# Nanobody mutations at the surface of FliT

The target is the flagellar protein FliT from Burkholderia, possibly a single domain of it. The binding site covers a largely hydrophobic helical surface and an adjoining loop.

Target sequence: MHDGEQINHKREAIDRVWNLTKAIKAAGANRDWPEAARLVAERSPLLLAISAPQSAPEWDILRAIYDADQSIMRDAQAAQSELRQTYHGAINAVRNTEQYQRIAQS

Starting nanobody (VHH) sequence: EVQLVESGGGLVQPGGSLRLSCAASGFTLSDYAMSWVRQAPGKGLEWIGTIYGGGNTNYNPSLKSLVTISRDNSKNTLYLQMNSLRAEDTATYYCAAIKPVVRGGFLRIIIYWGQGTTVTVSS

In silico complex, binder last:
């Protein structure tokens, strides 16, 4: 009914999403990816519920969330790539050892 | 299918005025942030301004006195009015629709571009 209450409600929703975004970034910085994923899941419905930006200030906060999310995704991809590279290195080392042992026995 | 089609470009004399149009289809124009961007020959992209869903506008400060962005929601069309044109305003002019989306719990940006309309200011 009051315009001020509607404005405050929208600002509170955006502030909650921004606080979760900061928490996700902090969890990623601590390499706590399970916690980062849990926070992403918690944020997701709130982020979906935010209207398309209707003003320059709303767009500015969404751009800040976008920039943070790009950084989080890059860090997650780098961590995932590091794990895959370590796994493939170990698998190749085992395969090479088995091949070398087979040739030496022949 | 989202489509943006610019029109209204052409040859104009220095000091003249021109209004460009961007007809949108496949979406409601007021649901997006809509921008005008230009590219002069051999140069990079230059942002002109943006109109938001609520009707507020924001302009490149260096162009603010020369341009006005407006829209007609009943025609789903975005406009760029340009005044006091000079040779340096010769460029291809593009409209763009900017849509935030959430994919996999992360905010992503989809940008739809028109094909552009060319304005030549002959001195």
């Amino acid at each position: 009914m009051h315009d001020g209450e509607q404005i405050n409600h929208k600002r509170e929703a955006i502030d909650r999403v921004w606080n979760l975004t900061k928490a996700i970034k902090a969890a990623g910085a601590n390499r706590d990816w399970p916690e980062a994923a849990r926070l992403v899941a918690e944020r997701s419905p709130l982020l979906l519920a935010i209207s398309a930006p209707q003003s320059a200030p709303e767009w500015d906060i969404l751009r800040a969330i976008y920039d943070a999310d790009q950084s989080i995704m890059r860090d997650a991809q780098a961590a995932q790539s590091e794990l895959r590279q370590t796994y493939h290195g170990a698998i190749n080392a085992v395969r090479n050892t088995e091949q070398y042992q087979r040739i030496a026995q022949s | 299918e989202v489509q943006l089609v610019e029109s209204g470009g052409g040859l104009v004399q220095p000091g003249g005025s021109l209004r460009l149009s961007c007809a949108a289809s496949g979406f409601t124009l007021s649901d997006y942030a809509m921008s005008w961007v230009r590219q002069a020959p051999g140069k990079g992209l230059e942002w002109i301004g943006t109109i938001y869903g609520g009707g507020n506008t924001n302009y490149n400060p260096s162009l603010k006195s020369l341009v006005t962005i407006s829209r007609d929601n009943s025609k789903n069309t975005l406009y760029l009015q340009m005044n006091s044109l000079r040779a340096e305003d010769t460029a291809t002019y593009y409209c763009a629709a900017i849509k935030p989306v959430v994919r996999g719990g992360f905010l992503r940006i989809i940008i739809y571009w028109g094909q552009g309309t060319t304005v030549t200011v002959s001195s």

Every structure and outcome here is a computed prediction, with nothing measured in a lab. Residues are numbered sequentially along each chain, not by an antibody scheme. All mutations are in the binder, and each design is built on and compared with the baseline, the best design so far.

## CDR2 and CDR3 across the site

Design 1. True or false: Y52E is predicted to outperform the baseline in binding FliT.

Result: False, it is predicted to do far worse. Binder Y52, in CDR2, lies against target Q54, S55, A56 and W59. Glutamate replaces that broad aromatic surface with a charge that is costly to bury, a likely cause of the loss. The variant cannot be placed reliably, so its contacts are unknown.

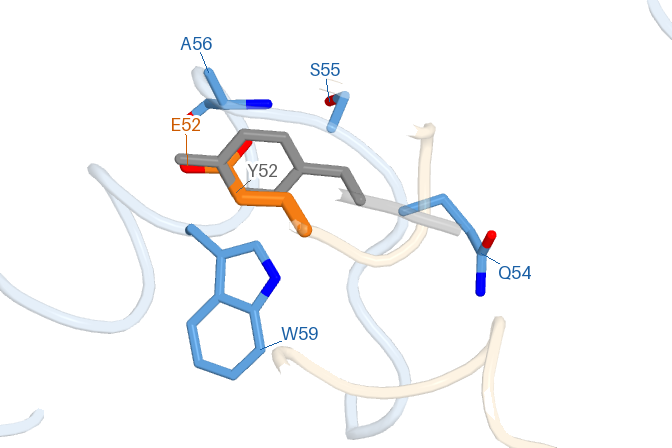
Y52E beside target Q54, S55, A56 and W59, with the old side chain gray, the new one orange and target residues blue. Dashes in these pictures mark polar contacts in a single prediction; only those that persist from model to model count as bonds in the text.

Design 2. Can G53I + V102I out-bind the baseline?

Result: No, its predicted binding falls far short. Binder G53 only grazes target P53 and Q54, while binder V102, in CDR3, rests against target L47 and L48. No dependable pose emerges for the variant. Both mutations add bulk, so crowding is plausible, but neither can be blamed alone.

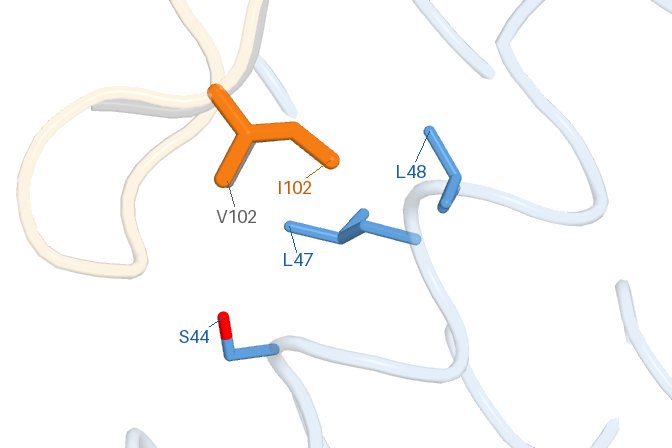
V102I with target S44, L47 and L48.

Design 3. Does L107P + I109M make the binder stick better?

Result: No, modelled binding becomes much worse. Binder L107 nestles among target L62, I65 and Y66, and its backbone hydrogen-bonds to target D69. Binder I109 meets target W59 and Y66. Proline restricts the backbone and lacks an amide hydrogen, while methionine is more flexible than isoleucine. Either could unsettle these contacts, though the variant's placement is too uncertain to say.

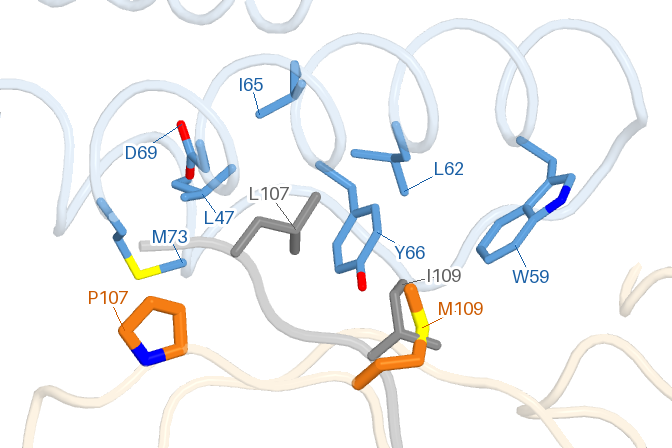
L107P + I109M laid onto the earlier pose, near target W59, L62, I65, Y66 and D69.

Design 4. True or false: V102W is expected to bind better than the baseline.

Result: False, it is expected to bind far worse, and it has no trustworthy pose. Valine offers target L47 and L48 a compact hydrophobic partner. Tryptophan is also hydrophobic but much larger, which suggests that space here is limited.

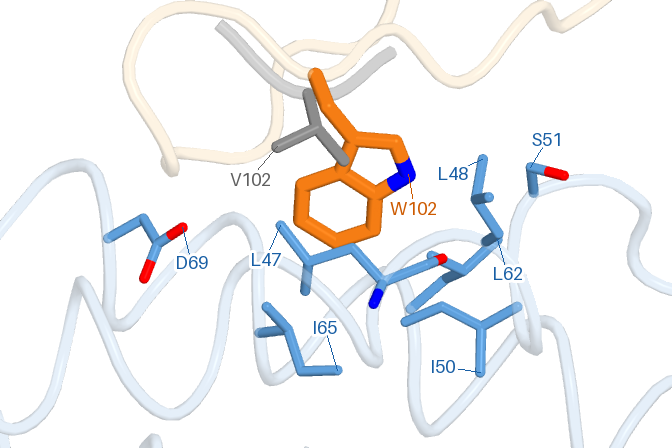
V102W among target residues including L47, L48, L62 and I65.

Design 5. Can G53N + V102F bind more tightly than the baseline?

Result: No, the prediction is much poorer, and the new contacts are unresolved. Asparagine adds a polar side chain beside target P53 and Q54, and phenylalanine puts a ring where valine meets target L47 and L48. The loss fits the size limit suggested by V102W, although G53N may contribute.

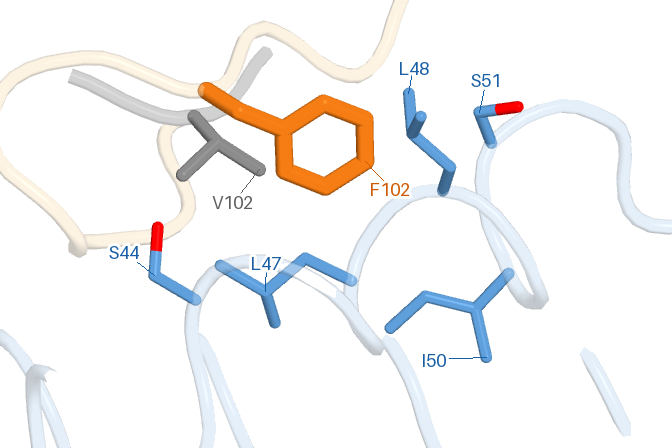
V102F with target S44, L47, L48, I50 and S51.

## The middle of CDR3, near target V40

Design 6. Does F106R improve the binder's hold on FliT?

Result: No, predicted binding is worse. The ring of binder F106 sits against target V40, D69, I72 and M73. Arginine could in principle pair with that aspartate, but no reliable pose supports this, and the rest of the patch is nonpolar and probably ill suited to a charge.

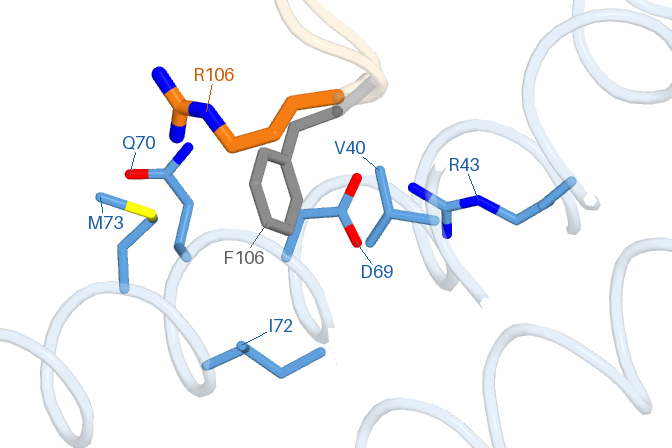
F106R with target V40, R43, D69, Q70, I72 and M73.

Design 7. True or false: F106N beats the baseline in computed binding.

Result: False, it trails by a wide margin. The variant's position is uncertain, but a short, polar asparagine seems unlikely to cover target V40, I72 and M73 as phenylalanine does.

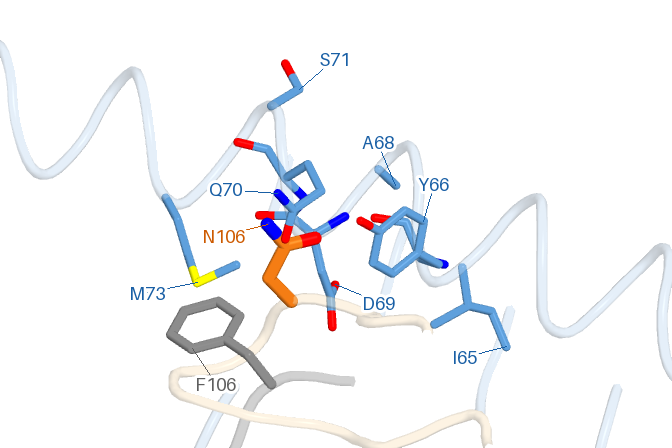
F106N laid onto the earlier pose, near target Y66, D69 and M73.

Design 8. Can F106L out-bind the baseline?

Result: No, it is predicted to fall far short, again without a dependable pose. Leucine keeps the hydrophobic character, so the patch around target I72 and M73 appears to need the ring's reach or flat shape too. Arginine's long, flat-ended side chain might explain its smaller loss.

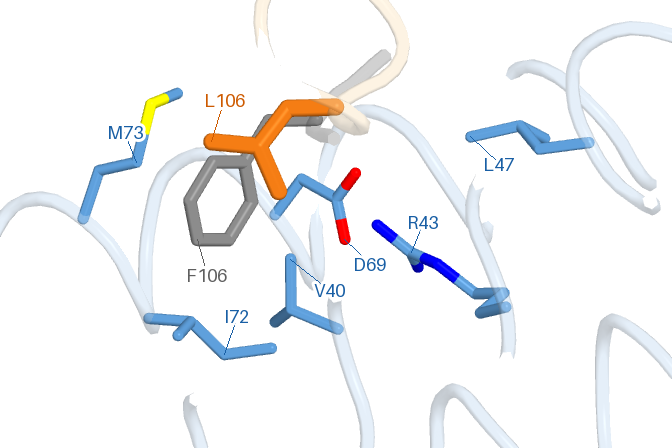
F106L laid onto the earlier pose, near target V40, D69, I72 and M73.

Design 9. Does G105L help the binder stick?

Result: No, predicted binding stays roughly where it was, and the mutation is not kept. The backbone of binder G105 hydrogen-bonds to target R43. Leucine preserves that bond and reaches target V40, while binder P100 gains contact with target A52. However, binder F106 loses touch with target V40, so gains and losses may cancel.

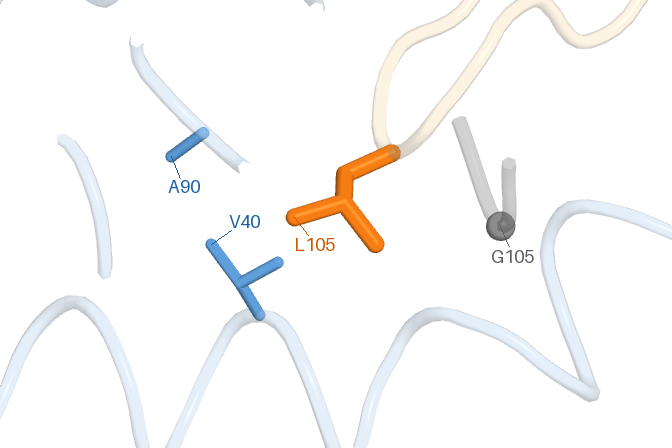
G105L with target V40 and A90, the old binder laid onto the new pose.

## CDR3 around target W59 and L62

Design 10. True or false: I98L + L107H is predicted to outperform the baseline.

Result: False, it is predicted to underperform. Binder I98 touches target W59, and binder L107 occupies the patch formed by target L62, I65 and Y66. A polar histidine there is the more drastic change, but with paired mutations and no reliable pose, its responsibility is only an inference.

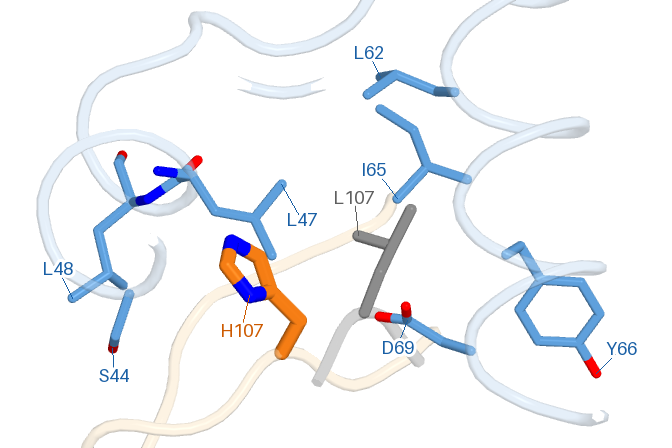
L107H laid onto the earlier pose, near target L47, L62, I65, Y66 and D69.

Design 11. Can P100N bind FliT better than the baseline does?

Result: No, modelled binding is far weaker. Binder P100 fits against target P53, W59 and L62, whereas the variant cannot be positioned with confidence. Proline probably supplies both a nonpolar surface and a constraint on the shape of CDR3, and asparagine would give up both.

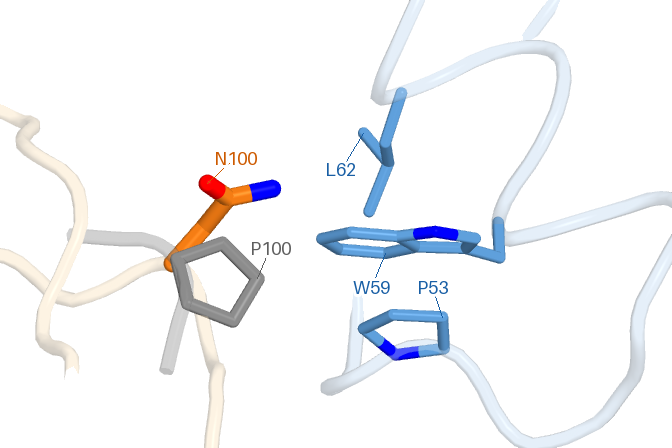
P100N laid onto the earlier pose, with target P53, W59 and L62.

## The target loop and neighbouring W59

Design 12. Does G53A strengthen binding?

Result: No, the prediction is about the same, and the baseline keeps glycine. Binder G53 only brushes target P53 and Q54, while alanine makes fuller contact with Q54. A small side chain appears to fit, but the methyl group alone brings no clear benefit.

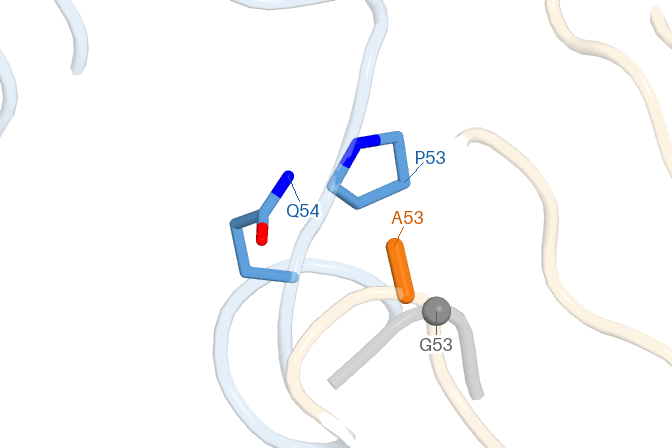
G53A beside target P53 and Q54.

Design 13. True or false: G53T + I98L is expected to out-bind the baseline.

Result: True, predicted binding improves, and both mutations enter the new baseline. Where glycine made only glancing contact, binder T53 hydrogen-bonds to the backbone of target P53. Binder L98 touches target W59, as isoleucine did. Threonine's hydroxyl suits a loop with available backbone groups, but leucine may also fit better, and the two effects are not separated.

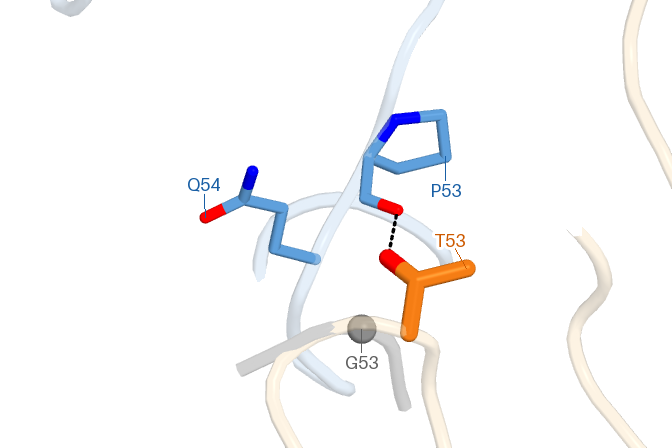
G53T beside target P53 and Q54.

Design 14. Can Y52L + T53G out-bind this new baseline?

Result: No, its computed binding falls far short, with no credible pose. In the baseline, binder Y52 lies against target S55, A56 and W59, and binder T53 bonds to the backbone of target P53. The mutations remove both the aromatic ring and threonine's hydroxyl. The loss agrees with Y52E in suggesting that tyrosine matters, though either mutation may contribute.

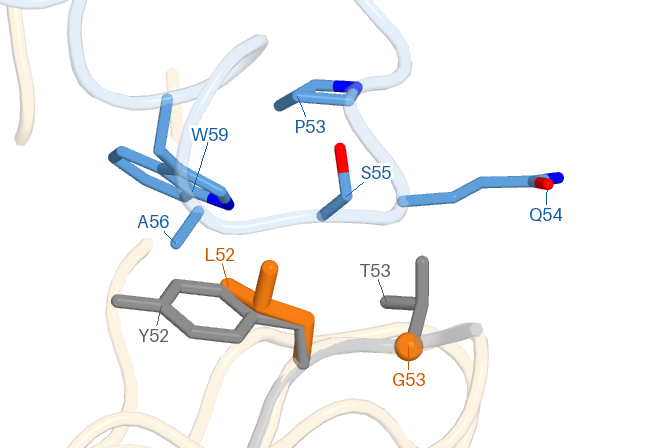
Y52L + T53G laid onto the earlier pose, with target P53, Q54, S55, A56 and W59.

Design 15. Does T53M + I109L make the binder stick better?

Result: No, predicted binding worsens. Binder M53 leans on target A52 and P53 but lacks threonine's hydrogen bond. Binder L109 keeps contact with target Y66 and loses target W59. Nearby, binder G54 exchanges its backbone-to-backbone bond with target Q54 for another hydrogen bond to that residue, and binder N56 gains one to the Q54 backbone. The lost threonine bond or tryptophan contact could each explain the decline.

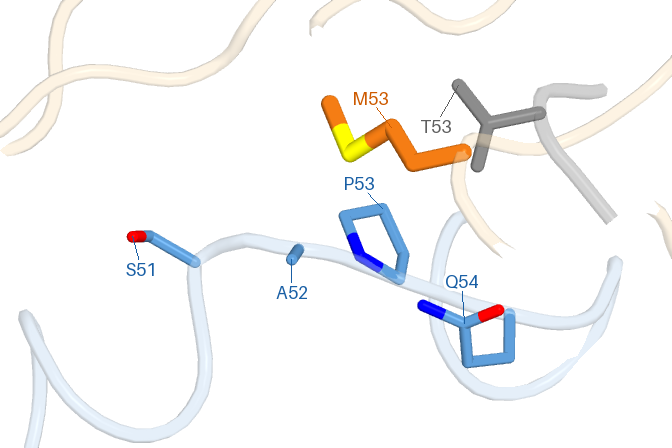
T53M with target S51, A52, P53 and Q54.

Design 16. True or false: A33I is predicted to outperform the baseline.

Result: True, it is predicted to bind better, and it is kept. Binder A33, in CDR1, touches target W59. Isoleucine retains that contact and extends to target P53, plausibly filling hydrophobic space between the rings. Binder T53 now hydrogen-bonds to target Q54 instead of the P53 backbone. Binder G54 and N56 change their bonds as in design 15, so those shifts alone do not ensure a gain.

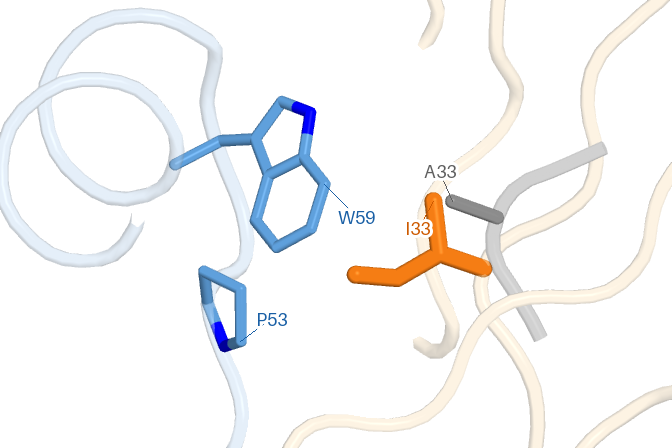
A33I with target P53 and W59.

## The whole interface

The best design overall carries A33I + G53T + I98L. Its interface is modelled with confidence, and its predicted binding is far better than that of the starting nanobody.

Final sequence: EVQLVESGGGLVQPGGSLRLSCAASGFTLSDYIMSWVRQAPGKGLEWIGTIYTGGNTNYNPSLKSLVTISRDNSKNTLYLQMNSLRAEDTATYYCAALKPVVRGGFLRIIIYWGQGTTVTVSS

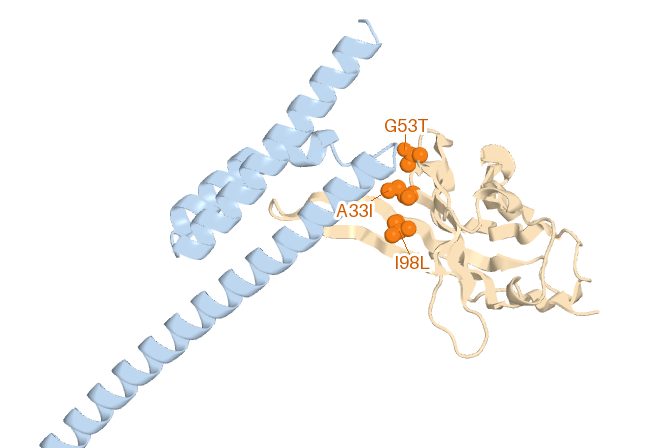
The final complex, with the target pale blue, the binder pale orange and side chains that differ from the start as orange spheres.

Against the target's helices, the predictions favor closely fitted hydrophobic residues in the binder's CDR3: a rigid P100, a compact V102, an aromatic F106, and aliphatic L107 and I109. Backbone hydrogen bonds from binder G105 and L107 to target R43 and D69 accompany them. Around target W59 and the loop, they favor the binder's aromatic Y52, a larger aliphatic I33, and the small, polar T53 together with L98. The preferences at binder positions 98, 107 and 109, and for threonine at 53, rest on paired mutations and are less certain.

The predictions argue against replacing the binder's rings at 52 and 106, putting a bulky aromatic at 102, or introducing polar side chains at 100 and probably 107. Added hydrophobic bulk is favored at binder position 33 but makes little difference at 105, so each side chain needs to match the space it faces.